Student: Which surface of the target does this minibinder cover? Here are the sequences.

Target, a diguanylate cyclase from Gammaproteobacteria: MTRCFNRRYLTELAHRQLDAWGCLVFDLDHFKEINDTQGHAEGDAVLIKFAAFLESKLLDNEAVIRLGGDEFLVFVPGATAERMHQLEDCYRDHADEAPIRFSGGCAVSRPHESVGDTINRADLKLYDRRKQERS

Starting binder: MSEEERRALLLDLDNLEGGAKVRLGPISEIFAEYLVEQWRRRPAVRRAAERLLRYIRSQDRRSFRREARRLRRRYLGQ

Tutor: It covers two helical stretches of the target, R7 to H15 and V115 to Y127, plus strand residues L67, G68 and E71. The binder uses its first two helices and the loop between them. All structures and binding outcomes here are computed predictions, not measurements.

Student: What do the binder edits E29K and E33Q do?

Tutor: They are expected to hurt badly. Both glutamates in helix 2 formed salt bridges with target R7. K29 makes no steady contact, Q33 only grazes R7, and the binder shifts. Removing both negative charges beside an arginine probably costs attraction.

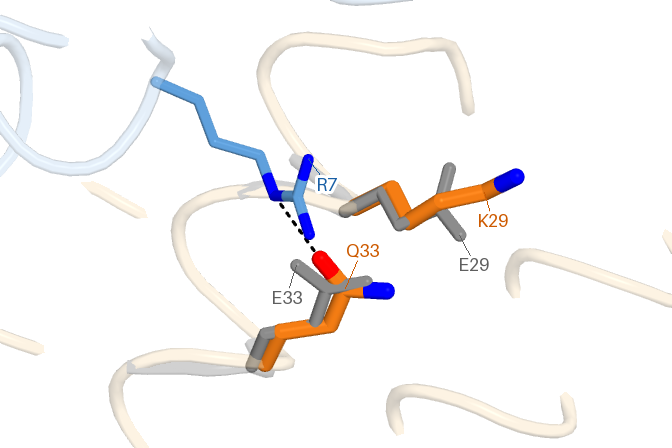
E29K and E33Q near target R7, with old side chains gray, new ones orange and target residues blue. The close-ups each come from a single predicted structure, whose polar contacts are dashed; some don't hold up in repeat predictions, and the text doesn't count them.

Student: And G19A, in helix 1?

Tutor: No real change is expected, so it is not kept. Alanine preserves the backbone hydrogen bond to target G116 and adds packing there. Binder E29 loses its bridge to target R7, suggesting that bridge is dispensable.

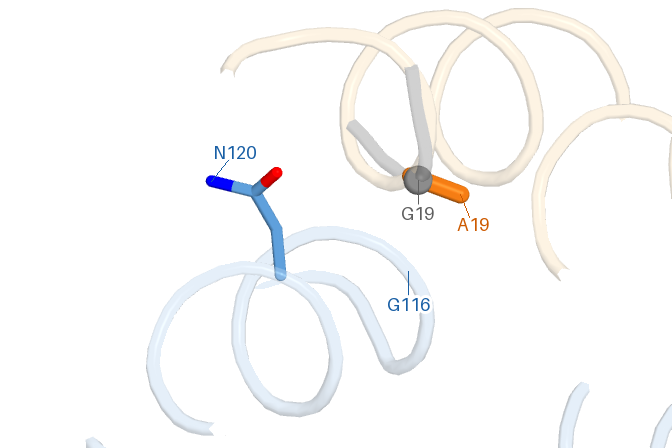
G19A beside target G116 and N120.

Student: What about I27A with E33D?

Tutor: This pair is expected to hurt. In helix 2, I27 packed against target L67 and I119, whereas alanine scarcely reaches I119. D33 still pairs with target R7, so lost hydrophobic contact is the likelier cause.

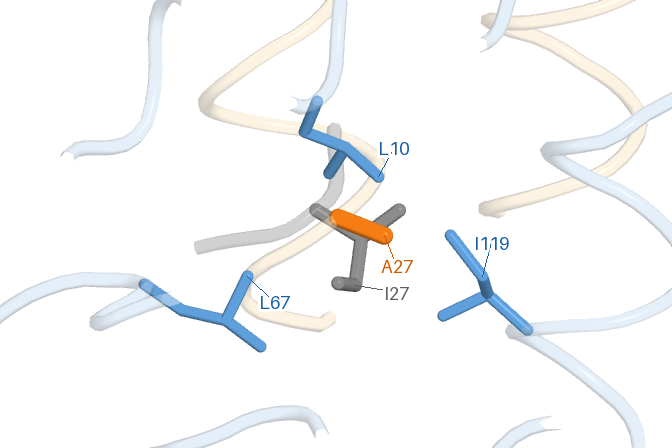
I27A with target L10, L67 and I119.

Student: Suppose G19A comes with S63G?

Tutor: Predicted binding stays about level, and neither edit is kept. A19 again rests on target G116, while position 63, in helix 4, makes no steady target contact with either residue.

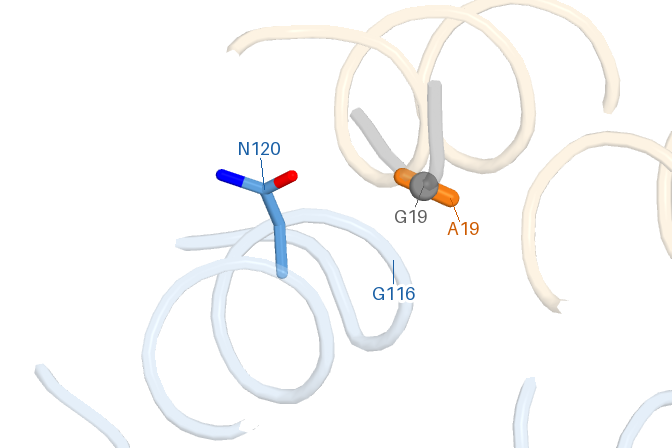
G19A near target G116 and N120.

Student: How about P26I and S28A, in helix 2?

Tutor: They are expected to help greatly, and this variant becomes the best design so far. Like the proline, I26 packs on target L67 and E71, and position 28 stays off the target. The contacts don't explain the gain. Isoleucine may fit more snugly, or alanine may steady the helix.

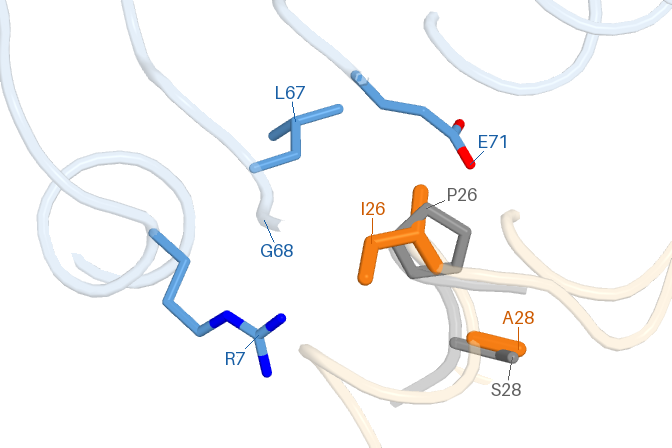
P26I and S28A with target R7, L67, G68 and E71.

Student: Building on that, what do D14S and G18Y do?

Tutor: Expect them to hurt severely. In helix 1, D14 brushed target S114, and G18 lay near target G116, D117 and N120. The variant has no reliable predicted pose. Perhaps tyrosine cannot fit where glycine sat.

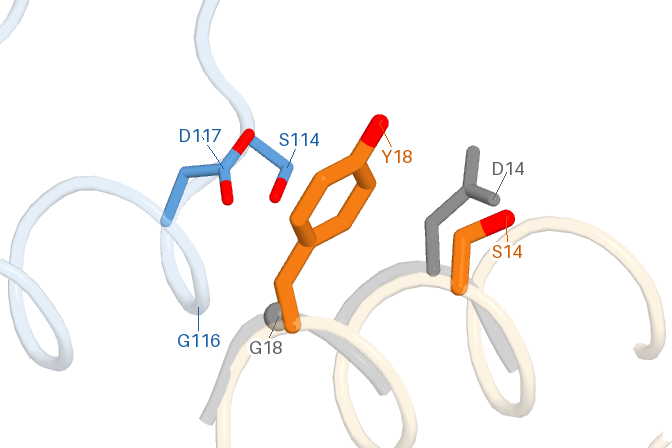
D14S and G18Y near target S114, G116 and D117.

Student: And L11H with N15R, in the same helix?

Tutor: These are expected to hurt a great deal. Binder L11 packed on target H15, a contact histidine loses. Binder N15 hydrogen-bonded to the backbone of target V115 and G116; arginine reaches target A14 and H15 instead. Its new bonds apparently cannot repay those losses.

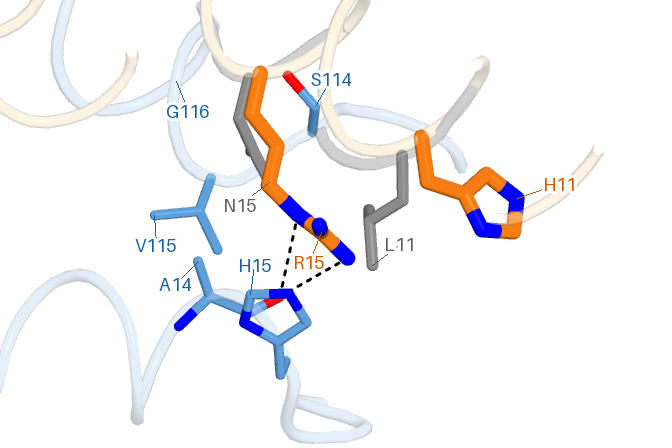
L11H and N15R with target A14, H15, V115 and G116.

Student: What happens with K21F and I27W?

Tutor: The pair is expected to hurt heavily, and no dependable pose emerges. Phenylalanine cannot keep the salt bridge from K21, at the end of helix 1, to target D117. Tryptophan may also be too bulky for I27's place against target L67 and I119.

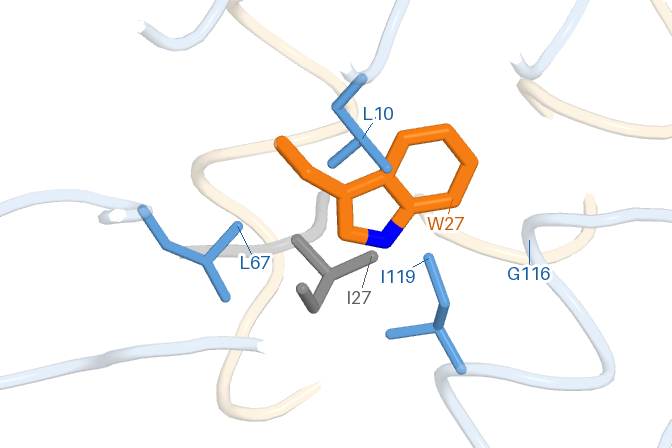
I27W among target L10, L67, G116 and I119.

Student: And K21Y with R23Y?

Tutor: They are expected to hurt sharply. Y21 gives up target D117 and just skims N120. In the binder's loop, R23 bridged target E71 and D123; tyrosine hydrogen-bonds to D123 and packs on it and Y127. These acidic target residues seem to prefer positive partners.

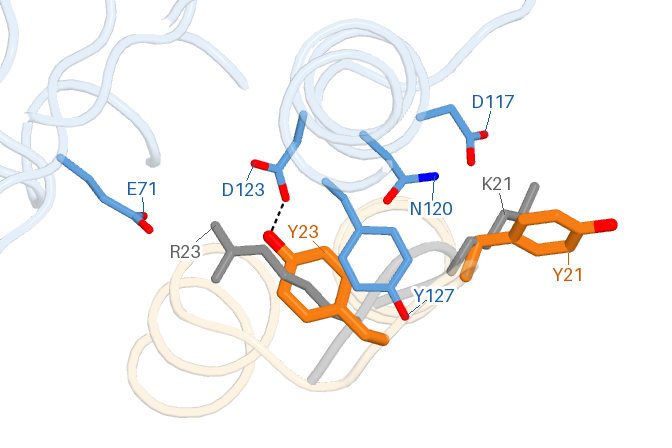
K21Y and R23Y with target E71, D117, N120, D123 and Y127.

Student: What about Y34Q and L35M, in helix 2?

Tutor: This variant is expected to help, and it becomes the best design so far. Q34 packs on target T11 and H15 as tyrosine did, and position 35 has no steady contact before or after. Binder I26 gains target G68, while I27 leaves target L67. The ring seems unnecessary, but neither edit can be credited alone.

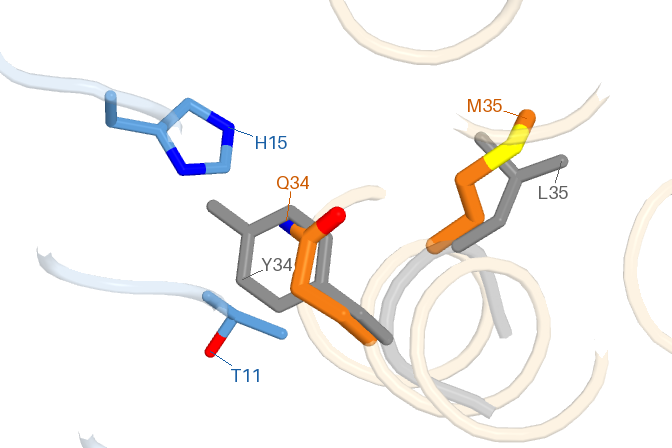
Y34Q and L35M near target T11 and H15.

Student: From there, V22E and E29F?

Tutor: Together they are expected to hurt badly. In the loop, V22 made a backbone hydrogen bond to target N120 and packed on N120, L124 and Y127. Glutamate keeps only L124, possibly repelled by target D123. Position 29 hardly meets target R7 either way, which points toward the loop edit.

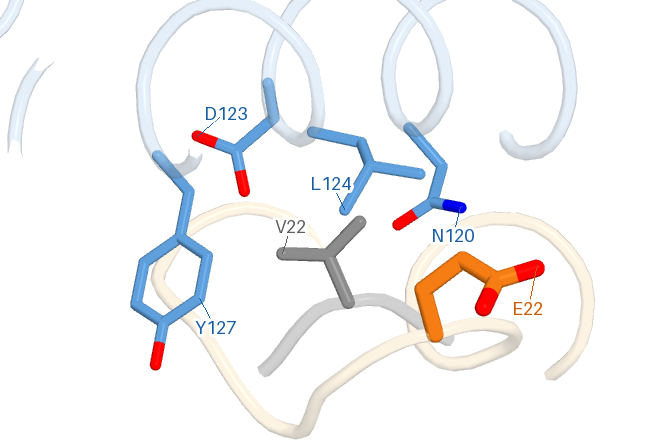
V22E with target N120, D123, L124 and Y127.

Student: And V22H alone?

Tutor: It is expected to help, giving a new best design so far. Histidine keeps the backbone bond to target N120 and the packing on L124 and Y127, while adding packing and a hydrogen bond to D123. A ring that can donate a hydrogen bond seems to suit this partly hydrophobic, partly acidic patch.

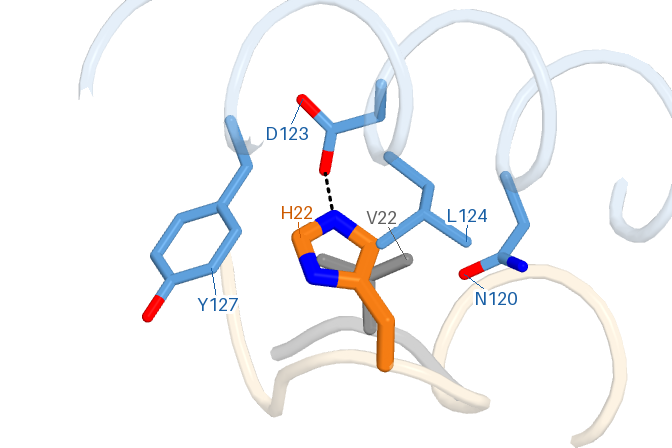
V22H against target N120, D123, L124 and Y127.

Student: With that in place, what of N15E and K21E?

Tutor: Expect these to hurt greatly; the binder has no trustworthy pose. Glutamate lacks the amide donor N15 could offer the backbone of target V115 and G116, and E21 replaces target D117's positive partner with a like charge. Either could be responsible.

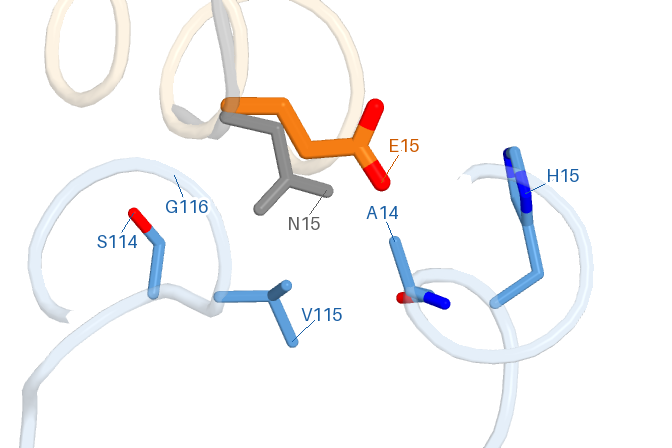
N15E laid onto the earlier pose, near target H15, S114, V115 and G116.

Student: How do D14H and N15Y fare?

Tutor: They are expected to hurt severely, leaving the pose uncertain. Binder D14 had a backbone hydrogen bond to target S114, and N15 bonded to target V115 and G116. Larger rings may crowd this close approach to the target's backbone.

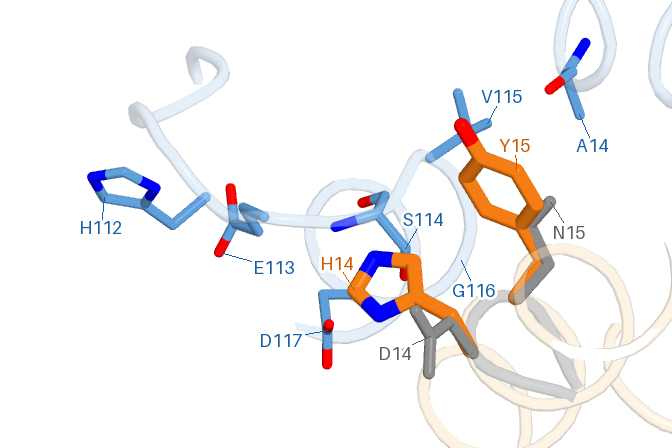
D14H and N15Y laid onto the earlier pose, near target S114, V115 and G116.

Student: What does I30E do, in helix 2?

Tutor: This single edit is expected to hurt a lot. Isoleucine packed on target R7, L10 and L67. Glutamate forms a salt bridge with R7 and touches R8 and T11, but abandons both leucines. The new bridge seems a poor trade for that hydrophobic cover.

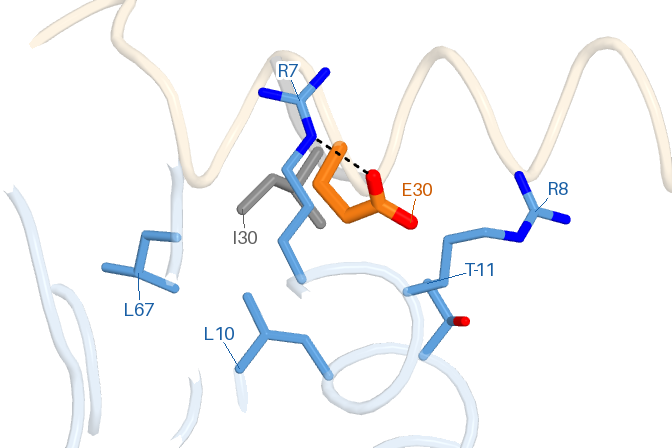
I30E with target R7, R8, L10, T11 and L67.

Student: And H22N with R23G, in the loop?

Tutor: They are expected to hurt heavily, with no convincing pose. The edits remove the ring that lay on target D123, L124 and Y127, and the charge that bridged E71 and D123. Glycine might also loosen the loop.

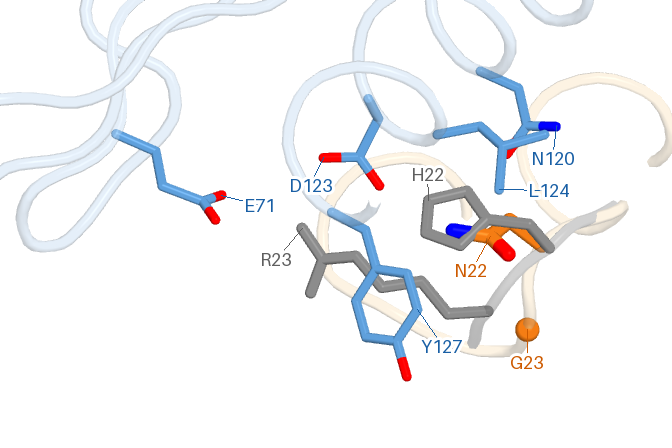
H22N and R23G with target E71, N120, D123, L124 and Y127.

Student: What about A20I, in helix 1?

Tutor: It is expected to hurt badly, and the prediction settles on no clear pose. Alanine made only glancing contact with target N120, so contacts don't explain this. A branched side chain may disturb the binder's own structure.

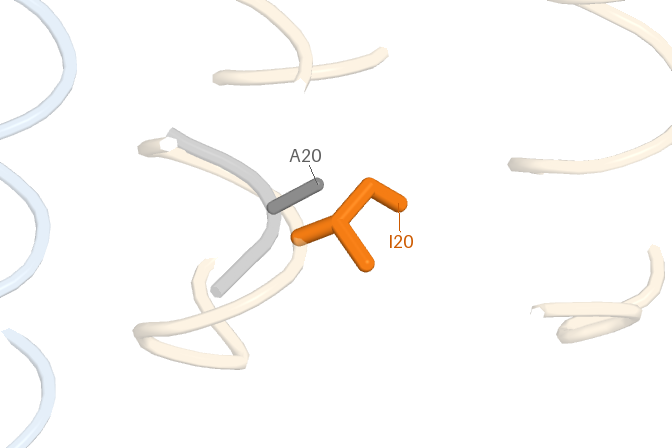
A20I laid onto the earlier pose, with no target residue close enough to draw.

Student: And K21I with I27T?

Tutor: That pair is expected to hurt greatly. I21 loses the salt bridge to target D117, merely brushing it and N120. T27 keeps target I119 but loses the packing I27 had gained on D123. Both losses may matter.

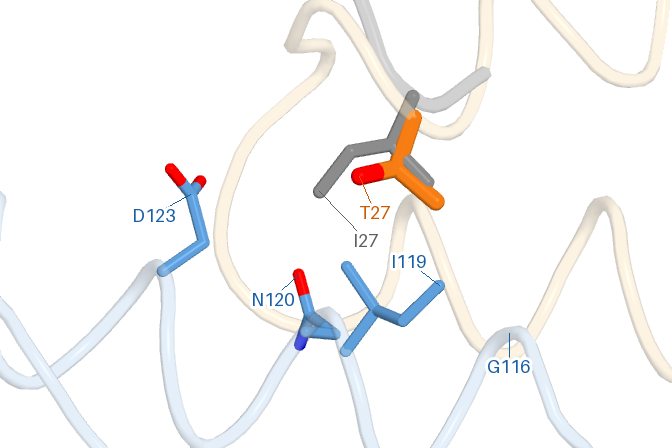
I27T with target G116, I119, N120 and D123.

Student: Which design comes out best overall?

Tutor: The one carrying P26I, S28A, Y34Q, L35M and V22H. It is predicted to bind far better than the start, with a confidently modelled interface.

Final binder: MSEEERRALLLDLDNLEGGAKHRLGIIAEIFAEQMVEQWRRRPAVRRAAERLLRYIRSQDRRSFRREARRLRRRYLGQ

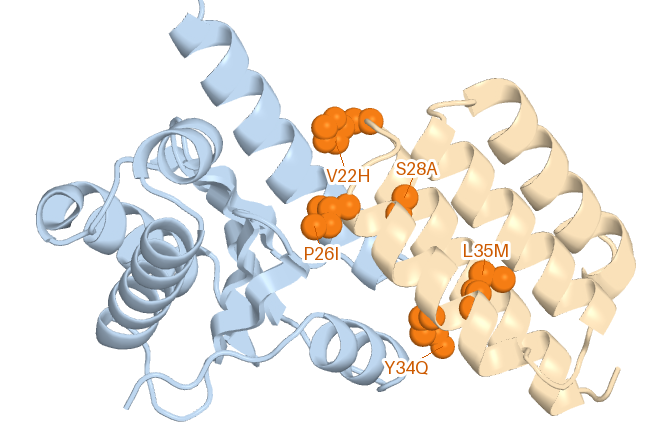
The final complex, with the target pale blue, the binder pale orange and the changed side chains as orange spheres.

Student: So what does this target want from a binder?

Tutor: The predictions favor a hydrophobic center, with binder I26, I27 and I30 covering target L10, L67 and I119, and binder F31 against target T11 and A14. In the loop, they favor histidine at 22 to pack on target L124 and Y127 while hydrogen-bonding to D123.

Around these, they favor positive K21 and R23 facing target D117, E71 and D123, and an acid at 33 facing target R7. Binder N15 supplies a compact amide for the target backbone at V115 and G116, while binder L11 and Q34 rest on target H15. Much of this comes from paired edits, so individual roles are inferred.

The predictions argue against glutamate at 30, isoleucine at 20 and, less directly, acid at 22, bulk at 15 or 18, a much smaller or larger side chain at 27, and losing the positive charges at 21 and 23.